Side-chain edits in a nanobody directed against a Sorangium ester cyclase

The starting design was a 115-residue nanobody modelled against an ester cyclase from Sorangium. All structures and binding outcomes described here were computed, and none was measured experimentally.

Target sequence: MSTHDLKSLYREYVEAVWHRRNVAAADDYFTDDVVDHAAPPQQGPGLAGLKATFAMFLEAFPDFHITIEDLIAEGDKLVARVSFTGTHRGAYHGIPATNRAIASGGTHIVRYVGKKVAEHWAHSDDLRTRQQLGLLPAPGQ

Starting nanobody: QVQLQESGGGLVQAGGSLRLSCAASGSILGGGIATWYRQAPGKQREWVATMTSRGRTFYASSVEGRFTLSRDNAKNTVYLQMNSLKPEDTAVYYCNLYLLFDDYWGQGTQVTVSS

Modelled complex:
Amino acid sequence: MSTHDLKSLYREYVEAVWHRRNVAAADDYFTDDVVDHAAPPQQGPGLAGLKATFAMFLEAFPDFHITIEDLIAEGDKLVARVSFTGTHRGAYHGIPATNRAIASGGTHIVRYVGKKVAEHWAHSDDLRTRQQLGLLPAPGQ
Amino acid sequence: QVQLQESGGGLVQAGGSLRLSCAASGSILGGGIATWYRQAPGKQREWVATMTSRGRTFYASSVEGRFTLSRDNAKNTVYLQMNSLKPEDTAVYYCNLYLLFDDYWGQGTQVTVSS
């Protein structure tokens, strides 16, 4: 699998799942036993658990949008530096809708087996997101 | 503060059914994520099923097709209907509510499935 092919697969996944708001589409892009090292504690293992987390994000931010800022591929791994926006219209980690906008970002690392992601890592600016939602004070507050 | 109370466990023969309840008390705001876990003696805690705030359900492969999550928002209660029970389902079942970035846990209810 070429680095170009991995980058194309990742772009397709973002479009199919996140931009088309279709959690079931994840079946085409992840292995059933995918390992998610970025999973919050309550997320179950494998694709079923991952899809539950995807559903929570899409319920919280119906207009969620991911911009891919960089894609870097080496071997069977792909790194995506992303930014994302959304409006908080549903429960987010149990926080009722605030109707506030978010604009934040993060880095995802995935390992491919064939055309499917088998392993996932992520580091996102969650502090910024919580501050934007009014859940934590801004710096200097 | 959220407090959770599981109930409905017990002893049942293989092939039988049980319905577990997880009742939340105190001042609960809607929008939490409800999850059932189970733990057999000497084993790691195992995820069973999750319900999103809007009621979408996701199941571990070992229970899919046999277990069904539901909820009654008026009663602040989540249910786990367990059908076609197997001895391998024997465990303490724990309810978790993920709310306001915090996890709330019940005390657990024992399910024992005899062959």

With each chain numbered sequentially, the nanobody's CDR2 lay against a helical patch, where Phe58 packed on target Val23, Lys51, Ala52 and Ala55, while Thr52 and Arg54 hydrogen-bonded to target Glu59. CDR3 followed the target loop around His93, and framework residues Tyr37 and Trp47 met the stretch from target Gln42 to Ala48. Each variant was compared with the reference, meaning the best design up to that point.

Variant 1. With L29Q and L100I, the nanobody was expected to be a weaker binder, so the starting design remained the reference. Gln29 only grazed target Pro96. Like leucine, Ile100 packed on target Ile95 and formed a backbone hydrogen bond with His93, but the nanobody's Tyr98 and Phe101 lost their bonds to that histidine. Branching close to the backbone may have disturbed CDR3, although the edits were not separated.

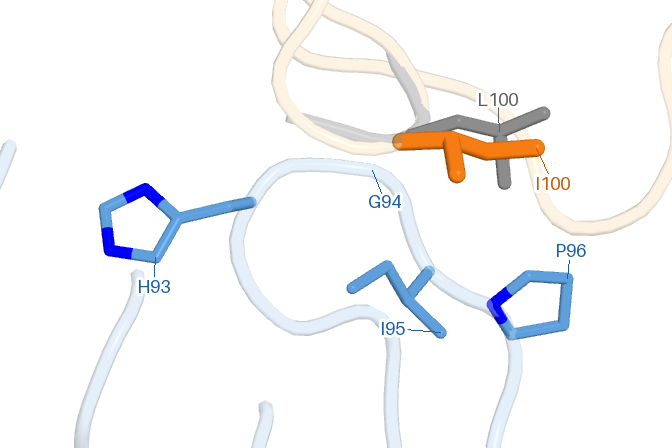
L100I beside target His93, Gly94, Ile95 and Pro96, with the old side chain gray, the new one orange and target residues blue. Here and below, any dashes link polar atoms that lie close in one sampled model; a bond that most other predictions lack is treated as absent in the text.

Variant 2. R54K and D102Q gave what was expected to be a stronger binder, which became the reference. Lys54 preserved arginine's positive charge, packing and backbone hydrogen bond at target Glu59. Position 102 had no lasting contact before or after, so the contacts left the gain unexplained.

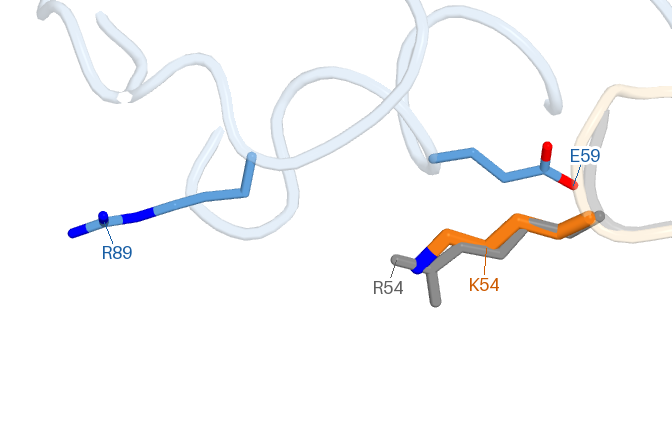
R54K with target Glu59 and Arg89.

Variant 3. A stronger binder was expected from G31I and D103F, and both were carried forward. Asp103 had merely brushed target Gln42, whereas Phe103 packed on Pro41 and Gln42, plausibly because a flat ring suits a proline surface better than a carboxylate does. Ile31 lost glycine's faint contacts with target Ala91 and Gly94, and its contribution was unclear.

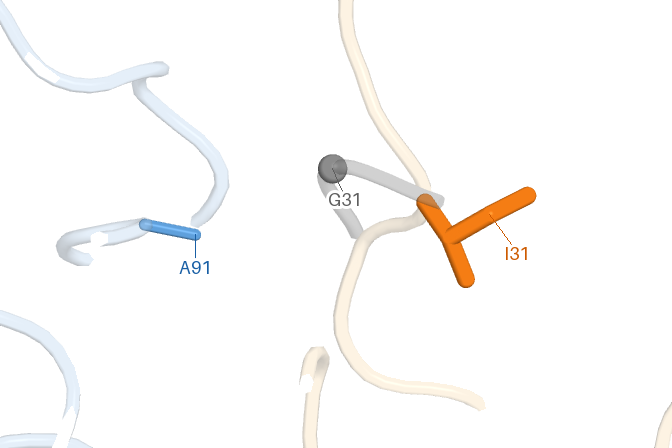
G31I near target Ala91.

Variant 4. The pair F58W and F101R was expected to make a much weaker binder and was discarded. Phe58 had covered the helical patch, and Phe101 had packed on target His93, Ile95, Arg130 and Leu135. No reliable pose emerged. Tryptophan may have been too bulky, or arginine unsuited to a partly nonpolar site already holding a positive charge.

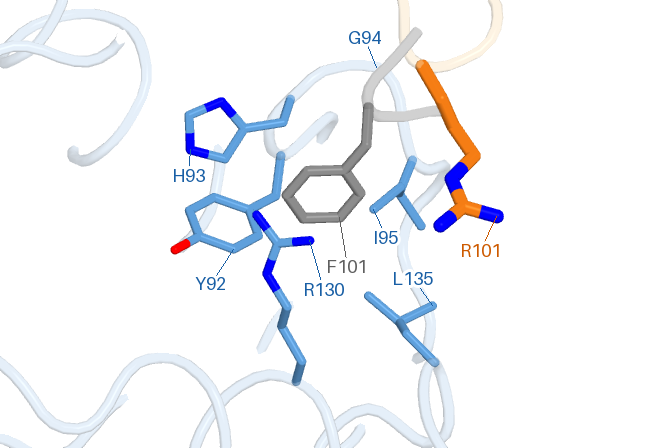
F101R with target Tyr92, His93, Ile95, Arg130 and Leu135.

Variant 5. Combining I28V with L100G produced an expected stronger binder and a new reference. Position 28 stayed without a persistent contact. Gly100 gave up leucine's packing on target Ile95 but formed backbone hydrogen bonds with both His93 and Gly94, suggesting that a small residue let the two backbones pair more fully. In this design, the nanobody's Ile31 also packed on target Ala91 and Pro96, and its Ser53 bonded to Glu59.

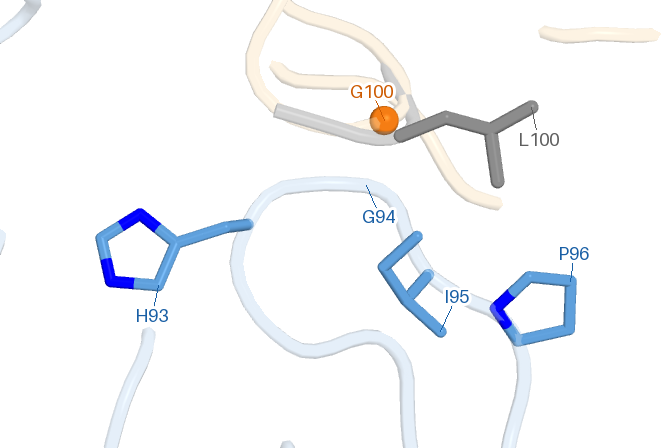
L100G alongside target His93, Gly94, Ile95 and Pro96.

Variant 6. The variant carrying F58D and G100R was expected to be a far weaker binder and was dropped. It could not be placed on the target with confidence. Aspartate put a charge where a ring had covered valine and alanines, while arginine may have crowded the backbone pairing at target His93 and Gly94.

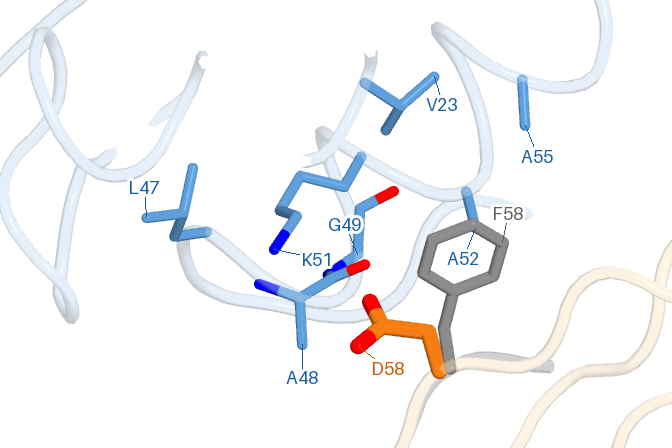
F58D, laid onto the earlier design's pose, with target Val23, Lys51, Ala52 and Ala55.

Variant 7. S53R together with F58V was expected to yield a much weaker binder, leaving the reference unchanged. The binding arrangement was uncertain. Arginine could in principle have replaced serine's hydrogen bond to target Glu59 with a salt bridge, but it was much longer, and valine was probably too short to span the helical patch.

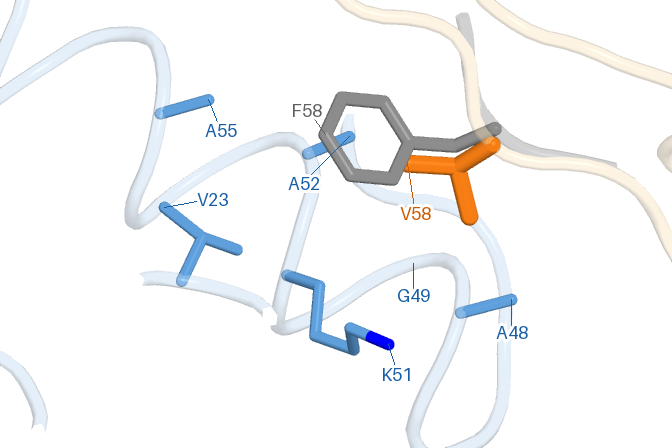
F58V, laid onto the earlier design's pose, with target Val23, Lys51, Ala52 and Ala55.

Variant 8. For I31L and F58L, the expectation was a far weaker binder, and neither edit was kept. Without a dependable pose, the fate of Ile31's packing on target Ala91 and Pro96 was unknown. Both edits preserved nonpolar character, which suggested that shape mattered too, perhaps the flat face of Phe58.

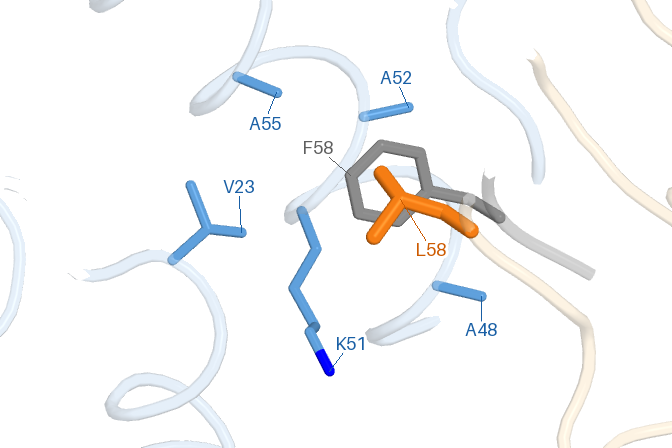
F58L with target Val23, Ala48, Lys51, Ala52 and Ala55.

Variant 9. Introducing Y98I and F101P was expected to create a much weaker binder, and the reference stood. Ile98 packed on target Gly94, losing tyrosine's packing on Gln42 and His93 and its hydrogen bond to the latter. Pro101, lacking a backbone NH, met only target Pro96 in place of His93, Ile95 and Arg130. The nanobody's Ile31 and Ser53 also lost their contacts, and new ones from Tyr37 to target Gln42 and Thr52 to target Met56 apparently did not compensate.

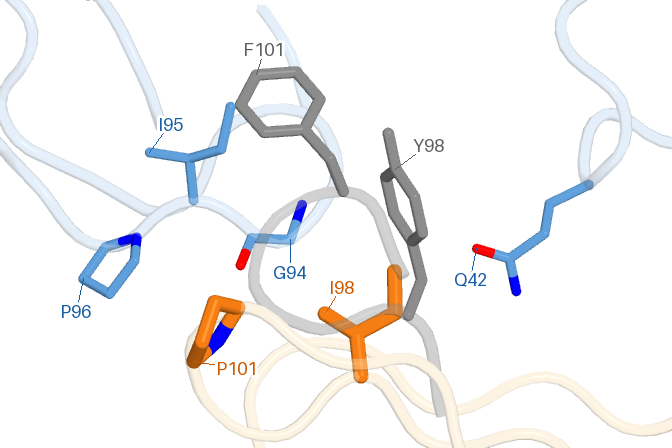
F101P and Y98I, with the old binder laid onto the new pose, near target Gln42, Gly94, Ile95 and Pro96.

Variant 10. I31K and F103W were expected to give a weaker binder and were set aside. Lys31 only skimmed target Ala91 and Gly94, where isoleucine had packed on Ala91 and Pro96, a nonpolar surface offering little to a charge. The larger Trp103 retained target Pro41 but not Gln42, and the bond from Ser53 to target Glu59 disappeared.

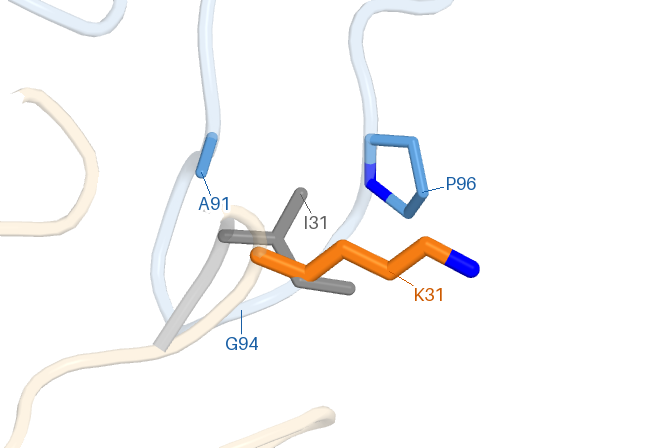
I31K near target Ala91, Gly94 and Pro96.

Variant 11. A far weaker binder was expected when F58W accompanied F103I, so the pair was rejected. No trustworthy pose was obtained. Isoleucine removed the ring that had rested on target Pro41 and Gln42, while this second setback with Trp58 hinted that the helical patch accommodated a larger ring poorly.

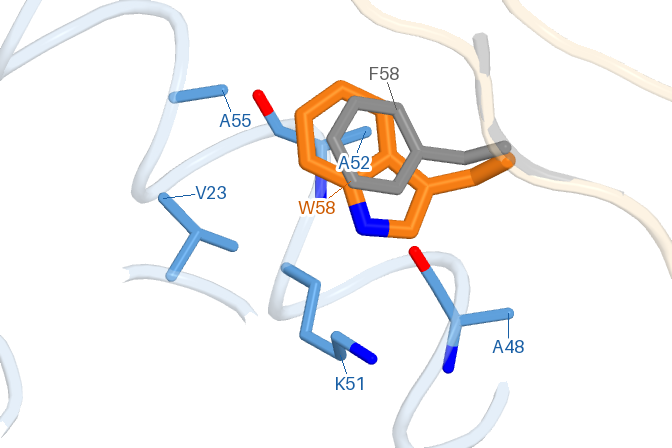
F58W, laid onto the earlier design's pose, with target Val23, Lys51, Ala52 and Ala55.

Variant 12. With F58Y and Y59L, the design was expected to be a much weaker binder and was not retained. Tyr58 kept target Ala52 but lost Val23, Lys51 and Ala55, and the nanobody's Arg56 also left Val23. Leu59 lacked tyrosine's marginal contact with target Ala48. The added hydroxyl at position 58 may have prevented the ring from seating, though Y59L could have contributed.

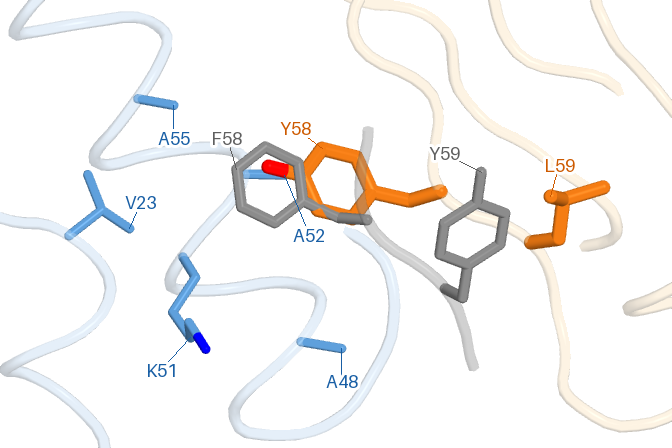
F58Y and Y59L with target Val23, Ala48, Lys51, Ala52 and Ala55.

Variant 13. I33L and G100S were expected to make a comparable binder, and the reference stayed in place. Leu33 packed on target Met56 as isoleucine had, and Ser100 preserved the backbone bonds to His93 and Gly94. Both sites apparently tolerated a modest change.

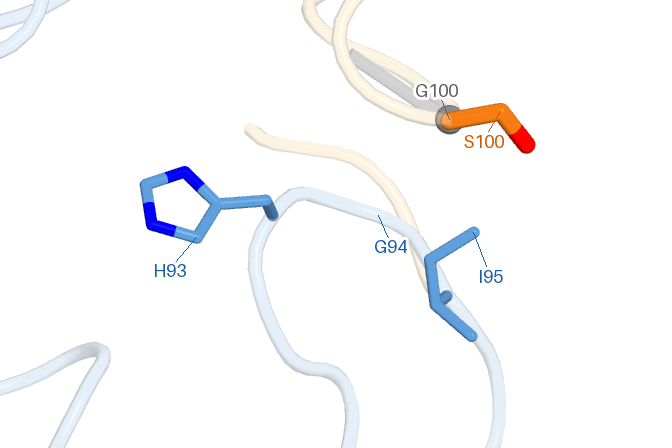
G100S alongside target His93, Gly94 and Ile95.

Variant 14. The edits Y59V and F101S led to an expected far weaker binder and were not carried forward. Val59 still grazed target Ala48, but Ser101 lost the backbone bond to His93 and the packing on His93, Ile95 and Arg130, only brushing Pro96. The pose moved, and the nanobody's Ile31 and Ser53 lost their contacts. Removal of the ring that anchored CDR3 seemed the likelier cause.

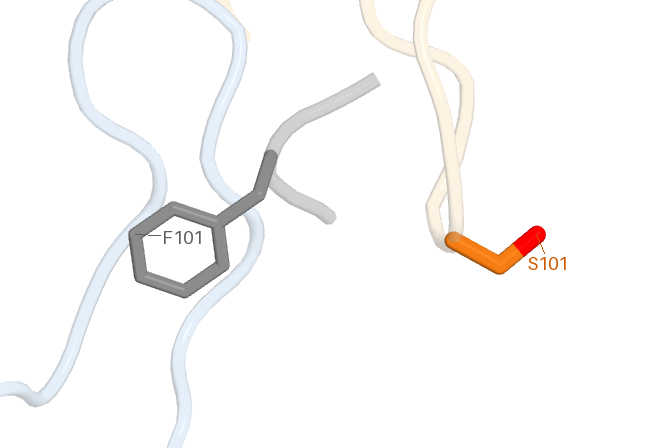
F101S, with the old binder laid onto the new pose and no target residue close enough to draw.

Variant 15. Pairing F58Y with F103Y was expected to give a much weaker binder, so the reference held. No convincing pose was found. Each edit added only a hydroxyl, to rings that had packed on the helical patch and on target Pro41 and Gln42 respectively. Variant 12 cast suspicion on Tyr58, but Tyr103 could not be cleared.

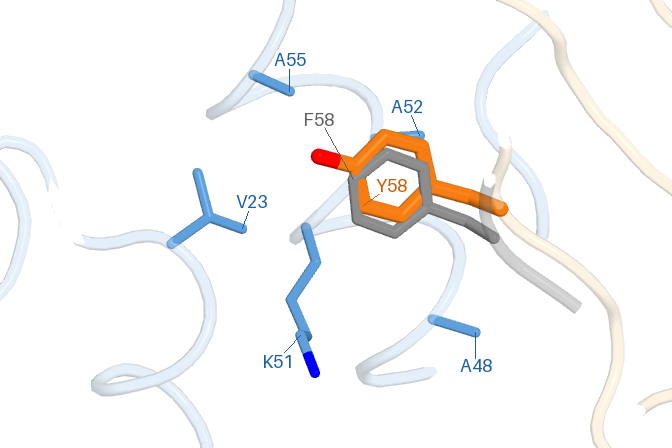
F58Y with target Val23, Ala48, Lys51, Ala52 and Ala55.

The best design overall was variant 5, carrying I28V, G31I, R54K, L100G, D102Q and D103F. It had a confidently modelled interface and was expected to be a far stronger binder than the starting design.

Final nanobody: QVQLQESGGGLVQAGGSLRLSCAASGSVLGIGIATWYRQAPGKQREWVATMTSKGRTFYASSVEGRFTLSRDNAKNTVYLQMNSLKPEDTAVYYCNLYLGFQFYWGQGTQVTVSS

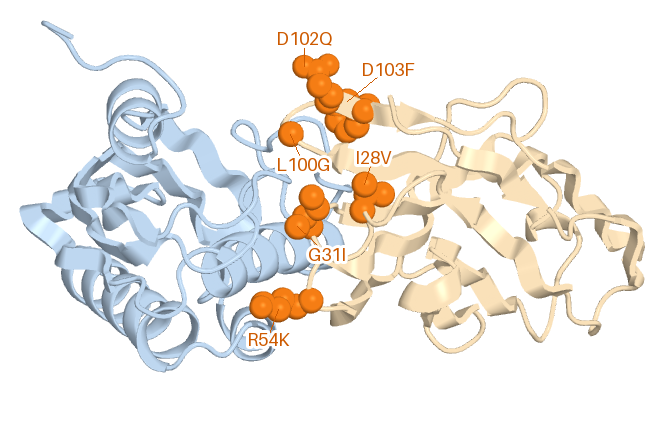
The final complex, with the target pale blue, the nanobody pale orange and side chains differing from the start as orange spheres.

Although edits always came in pairs, the predictions consistently favored two phenylalanines in the nanobody: Phe58 over target Val23, Lys51, Ala52 and Ala55, and Phe101 against His93, Ile95 and Arg130. They also favored glycine or serine at position 100 for backbone pairing with target His93 and Gly94, Phe103 on Pro41 and Gln42, and nonpolar Ile31 on Ala91 and Pro96. The preferred design retained Tyr98 at target His93, Trp47 near Pro45, an aliphatic residue at position 33 on Met56, and hydrogen bonds from positions 52 to 54 to Glu59. The predictions argued against lysine at position 31, tryptophan at 103, bulk at 100 and, above all, replacing Phe58 or Phe101, even with another aromatic residue in the case of Phe58.